Tuning a minibinder against a Fido domain protein

The target is a Fido domain-containing protein from the Terrabacteria group: MGAAHEPVQPYLILPHMVDLMKRYQESDEHIVLRLAKFHIEFEGIHPFINGNGRTGRLLVNLELMKAGYPPINIKFTYRINYYLAFDEYFVNHNLSAMTKLFSGYVNERLDIYLSMLSD

The starting design is a minibinder of 77 residues: MEFLNLESKKRQKKFKLIPKIIKELAKELQGLAEKIQNQLKSGNFGSSPNQEDLDEFEKFQQTDFLKQYKESAKEQQ

This is the structural model for those sequences.
Amino acid sequence: MGAAHEPVQPYLILPHMVDLMKRYQESDEHIVLRLAKFHIEFEGIHPFINGNGRTGRLLVNLELMKAGYPPINIKFTYRINYYLAFDEYFVNHNLSAMTKLFSGYVNERLDIYLSMLSD
Amino acid sequence: MEFLNLESKKRQKKFKLIPKIIKELAKELQGLAEKIQNQLKSGNFGSSPNQEDLDEFEKFQQTDFLKQYKESAKEQQ
């Protein structure tokens, strides 16, 4: 699950979060790739006692909507592909699996939102 | 280079409308999200975000936002 990695020690949480937020703000990569990386690293830092999953999802969706994309549903408590993508990043330093998942979620929601527009 | 046909132009127009509507509706979320963003910026990680606020935001994103998008899309066309 998203909290499978041990949380960062309390005295290191703020420095790790500051670094994460700075790297996200400074990145000029595509928004979906930026958010996939942010999501994995946020959940890996695990900054709060509770609510990290929902907070992480909220932050991703807020940034998506600010960029003009529909919010996505990242409910993964029982989705093996999410946890494999998480491990792939931390073990093999490969973001592509999570980026593919996020791209699929965004495309799925875009199709729904497109279908609601009249010709 | 591909030639745009009428169907392609309609699709391009739809793709441009979606971000416009979403950004307008996203302004309604700023109040709900602001508490959590302020907590992140202040470094106050010793307390958890309010669970009811998180649940409300998630419900709005997944259900109420889609309903409001439908109404806005209808009005824009």

The site is a largely helical surface. The binder's first helix runs over target L117, Y113, M65 and L62, a connecting loop meets target F48, and the second helix returns past target R54, R57 and P71. All structures and outcomes here are computed, not measured, with each swap's effect inferred from a predicted complex. Each candidate is compared with the parent sequence, the best design up to that point.

The first candidate examines Q61→F in the binder's second helix, where the glutamine hydrogen-bonds to target N61 and touches P71. Predicted binding is enhanced, and the swap is kept. The phenylalanine still touches both and adds target L58 and M65, so covering this nonpolar patch is probably worth more than the hydrogen bond.

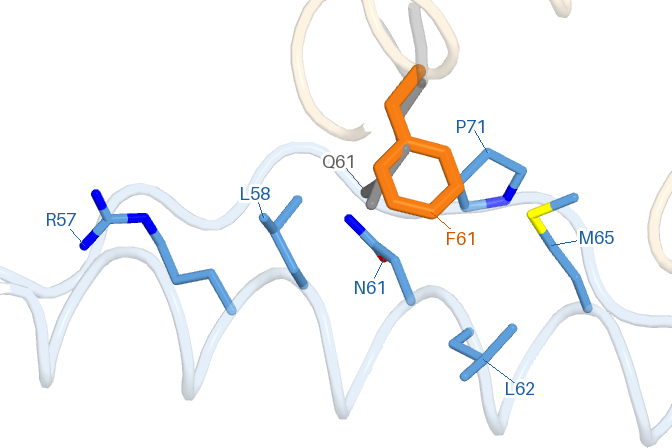
Q61→F beside target L58, N61, M65 and P71, with the old side chain gray, the new one orange and target residues blue. Throughout, dashed lines are the polar contacts of just the one model drawn; the description keeps to bonds found in a majority of the models.

The next candidate combines I22→V, K23→S and L40→F in the first helix. Binder I22 rests on target M65 and G68 through P70, K23 on target A67 and G68, and L40 on target F48 and L59. The swaps render the binder far less potent in prediction. The phenylalanine reaches additional target residues, including M17 and M21, but the valine only grazes M65, the serine has no steady partner, and the pose shifts. Lost packing and crowding are both plausible causes.

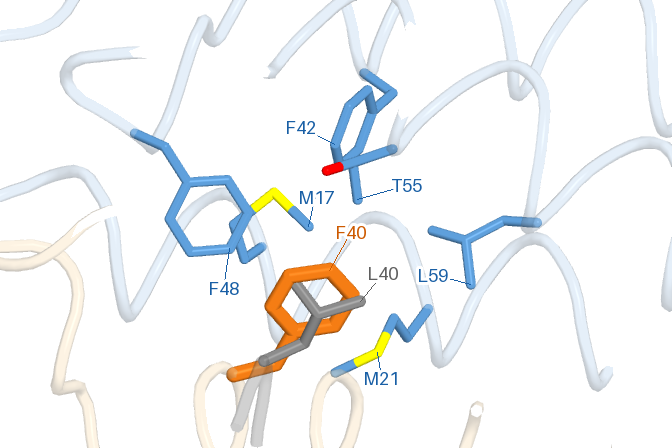
L40→F among target M17, M21, F42, F48 and L59.

Q51→E and F61→V alter a glutamine that only brushes target R54 and the newly installed ring on target L58, N61, M65 and P71. Once they are made, the modelled interaction is strengthened, and both enter the parent sequence. The glutamate forms a salt bridge with target R54, while the valine keeps only P71. The charge pair may explain the gain, though neither swap is tested alone. A large ring at 61 appears dispensable.

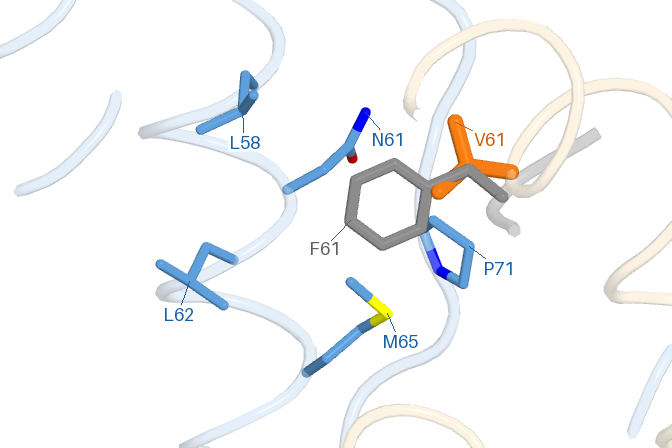
F61→V near target L58, N61, M65 and P71.

E7→K, V61→Q and Q62→E come together. Binder E7 hydrogen-bonds to target H30, V61 touches target P71, and Q62 hydrogen-bonds to the backbone of target I72. Grafting these onto the parent sequence greatly loosens its predicted grip. Glutamine 61 regains its bond to target N61, but positions 7 and 62 lose steady contact. The cost may be shared, and it fits a preference for a nonpolar residue at 61.

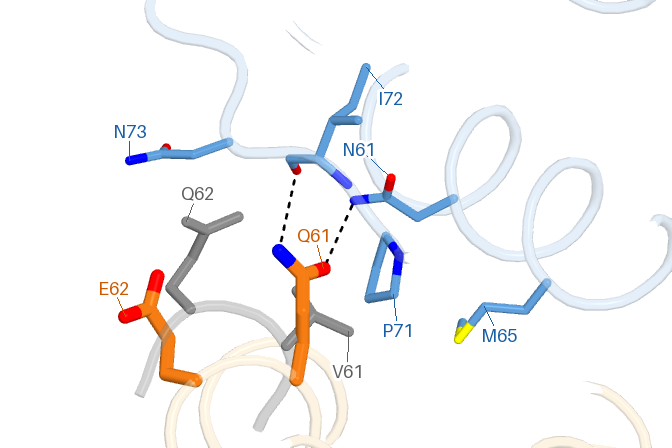
V61→Q and Q62→E near target N61, P71, I72 and N73.

L54→D, D55→V and K70→Y all fall in the second helix. Binder L54 lies against target R54 and T55, D55 pairs with that arginine, and K70 touches target M116. Against the parent sequence, this candidate loses heavily on predicted affinity. The complex cannot be modelled with confidence, so there are no new contacts to read. Exchanging the nonpolar and acidic positions beside target R54 is one possible cause.

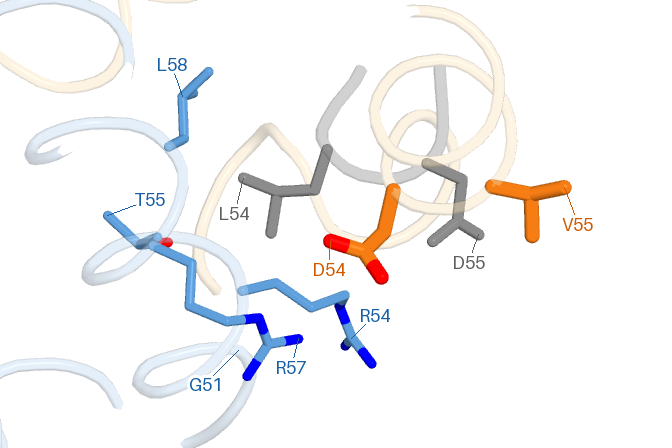
L54→D and D55→V near target R54, T55, R57 and L58.

Here I36→V and F65→Y are examined. The isoleucine touches target L58, and the phenylalanine sits among target M65, P71 and Y113. Computed binding is diminished. The valine retains its contact, whereas the tyrosine loses target M65. A hydroxyl may suit this nonpolar patch poorly, but the shorter residue at 36 could also contribute.

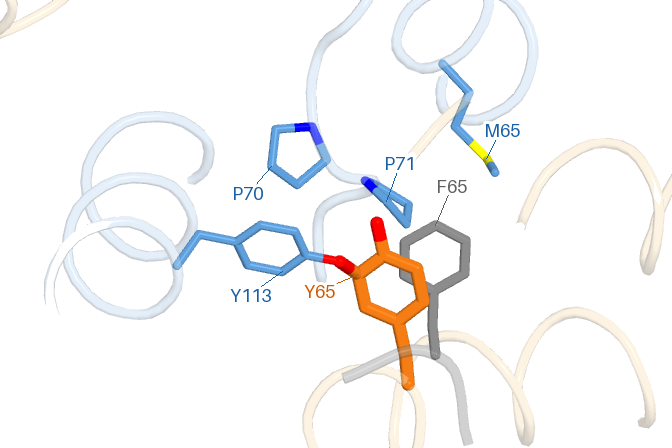
F65→Y among target M65, P70, P71 and Y113.

L6→N changes a residue of the N-terminal loop that lies on target Y69 and V106, and Q37→N shortens one touching target L62. The pair renders the binder much less potent in the model. Neither asparagine holds a steady contact, and binder F3 and F15 lose target T99 and L110, respectively. Removing the leucine plausibly unsettles the whole N-terminal segment.

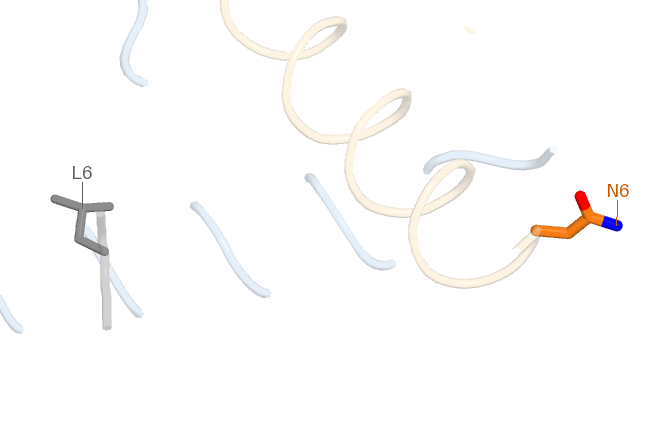
L6→N, with the parent binder laid onto the new pose.

F3→D replaces a ring nestled against target H30, V32, L33 and T99, while E58→Y replaces the salt-bridge partner of target R57. With both made, the predicted interaction is undermined. The aspartate finds no lasting partner, and the tyrosine settles against target R54 and L58, hydrogen-bonding to their backbone. These contacts apparently do not repay the lost ring and charge pair.

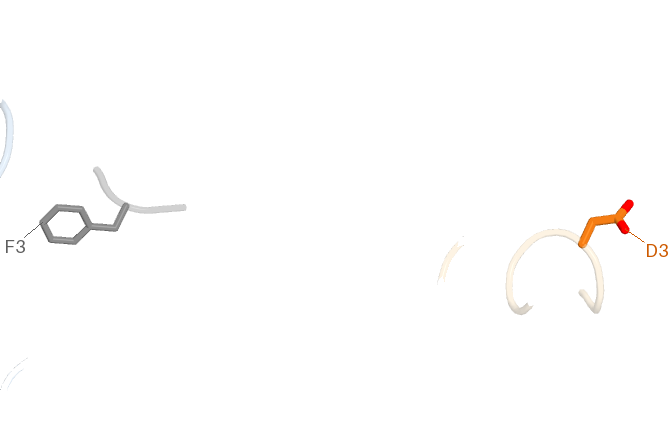
F3→D, with the parent binder laid onto the new pose.

Next come E2→Q, D55→Q and Q62→L. Binder E2 skims target T99 and S103, D55 pairs with target R54, and Q62 bonds to the target I72 backbone while touching N73. Grafting them on sharply loosens the modelled grip. Position 2 loses its faint contact, glutamine 55 only brushes target R54, and the leucine keeps only N73. The loss of a salt bridge and a hydrogen bond together is a likely reason.

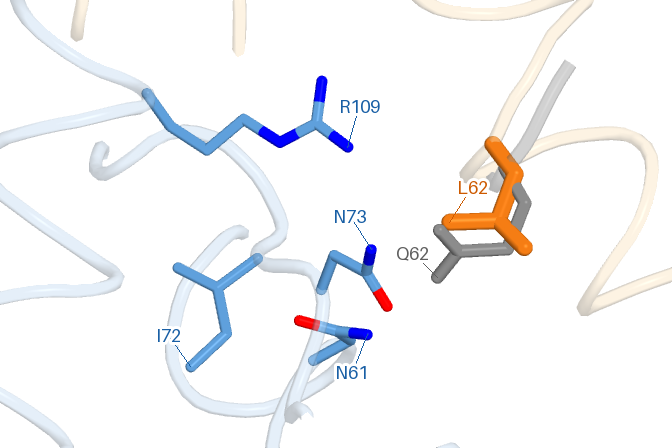
Q62→L near target N61, I72, N73 and R109.

F45→L acts alone in the connecting loop, where the ring contacts target I13, L14, M17, P47 and F48. Against the parent sequence, the candidate loses on expected affinity. The leucine keeps all of these except M17, suggesting that the pocket needs the ring's reach as well as its nonpolar character.

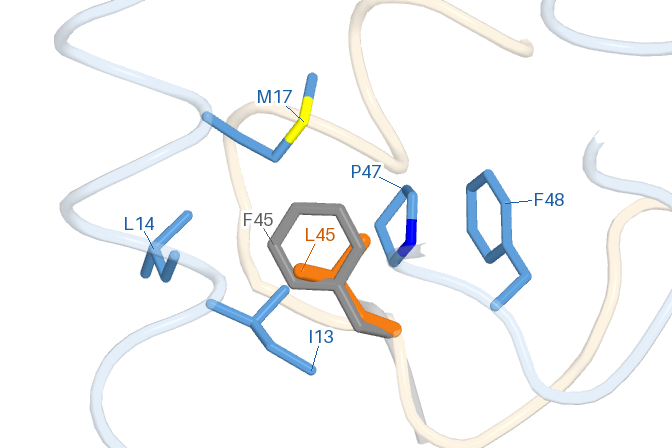
F45→L among target I13, L14, M17, P47 and F48.

Here L40→D, P49→G and E58→P are examined. Binder L40 and P49 both lean on target F48, L40 also meets L59, and E58 pairs with target R57. Predicted binding is greatly diminished. No reliable placement emerges, leaving only chemical inference: a charge enters a nonpolar patch, glycine makes the loop more flexible, and proline interrupts a helix.

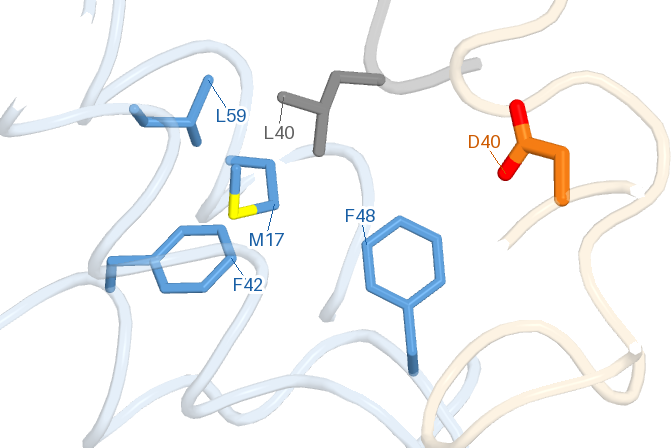
L40→D near target M17, F42, F48 and L59, with the candidate laid onto the parent's pose.

Q62→L now appears by itself, again replacing the glutamine bonded to the target I72 backbone. It renders the binder less potent in prediction. The leucine touches target N73, but its side chain cannot hydrogen-bond, which probably accounts for the cost. The drop is smaller than when E2→Q and D55→Q accompany it, so at least one of those seems to add harm.

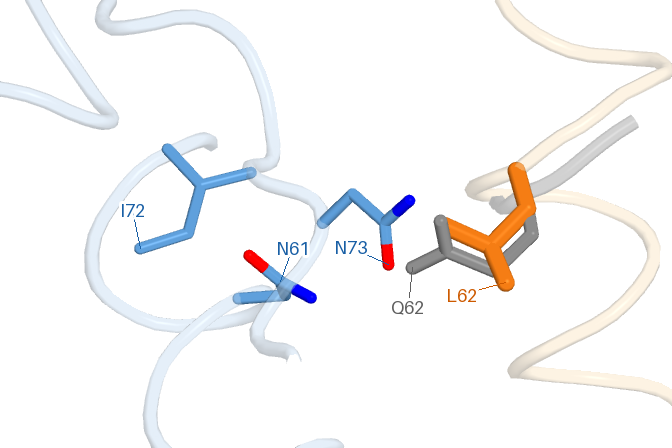
Q62→L near target N61, I72 and N73.

I22→M replaces a branched side chain set among target M65, G68, Y69, P70 and Y113. Once it is made, the computed interaction is severely undermined. The methionine touches the same residues, so local contacts do not explain the result. Farther off, binder E58 loses its salt bridge to target R57 and binder Q62 its bond to target I72, hinting that isoleucine's shape helps seat both helices.

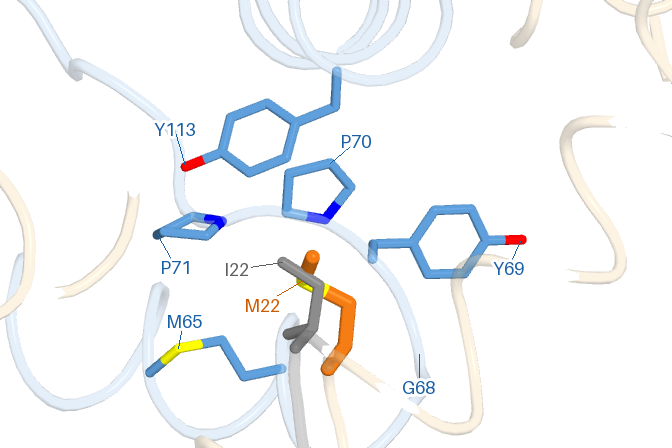
I22→M among target M65, G68, Y69, P70 and Y113.

P19→K, F65→V and L66→D span both helices. The proline touches target G68, the phenylalanine target M65, P71 and Y113, and the leucine target I112, Y113 and M116. Grafting them onto the parent sequence improves its predicted grip, and all are carried forward. The lysine stays on target G68 and the valine on M65 and P71, while the aspartate pairs with target R109 and hydrogen-bonds to Y113. These polar bonds are an attractive explanation, but removing a helical proline or trimming the ring may also help.

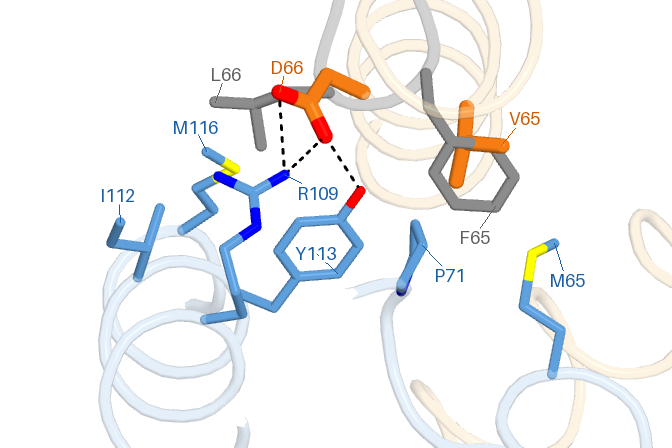
L66→D and F65→V near target M65, P71, R109 and Y113.

L25→G and A33→Y change residues that lightly touch target M65 and target L58 and L62, respectively, while D66→E lengthens the partner of target R109 and Y113. Against the parent sequence, this candidate loses on modelled affinity. The tyrosine gains a hydrogen bond to target E63, but the glycine has no steady contact, and the glutamate keeps target R109 while losing Y113. That loss, or a helix weakened by glycine, may outweigh the new bond.

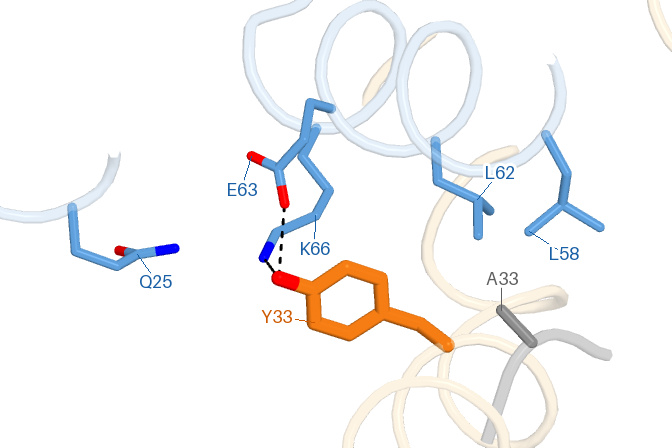
A33→Y near target L58, L62, E63 and K66.

Here K41→R is examined, at a first-helix position that only grazes target L14. Predicted binding is essentially unaffected, and the parent sequence stands. The arginine merely brushes target L14 and M21, as might be expected of a conservative swap at the interface's edge.

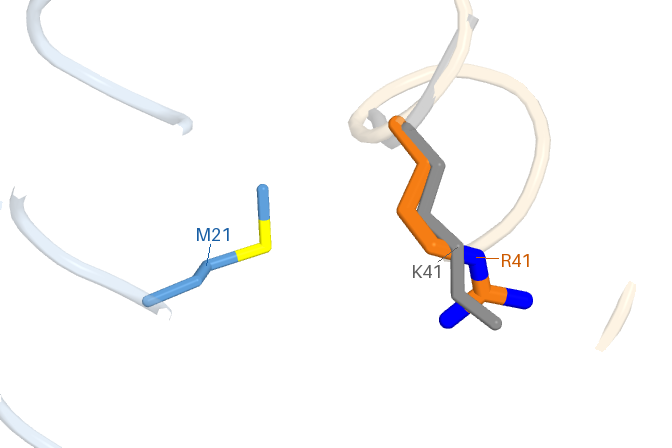
K41→R near target M21.

The best design overall carries P19→K, Q51→E, Q61→V, F65→V and L66→D. It is predicted to bind far better than the starting design, through a confidently modelled interface: MEFLNLESKKRQKKFKLIKKIIKELAKELQGLAEKIQNQLKSGNFGSSPNEEDLDEFEKFVQTDVDKQYKESAKEQQ

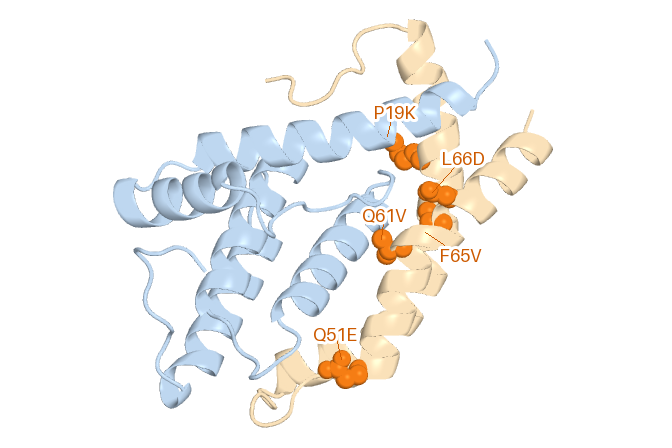
The final complex, with the target pale blue, the binder pale orange and side chains that differ from the start shown as orange spheres.

For this target, the predictions favor closely fitted nonpolar side chains flanked by well-placed acids. Single swaps support isoleucine at binder position 22 against target M65 and Y113, phenylalanine at 45 in the pocket by target M17 and F48, and a nonpolar residue at 61 over target P71. They also favor glutamine over leucine at 62, although its hydrogen bond is not evident in the final model.

Grouped swaps give less certain support to the binder's nonpolar F3, L6, L40 and L54, and show that valine can serve at 61 and 65. They favor acids at binder positions 51 and 55 facing target R54 and at 58 facing R57, with an aspartate at 66 reaching both target R109 and Y113. The predictions discourage polar replacements for nonpolar anchors, glycine or proline within the helices, and the assumption that a similar side chain, or one with more contacts, will fit as well.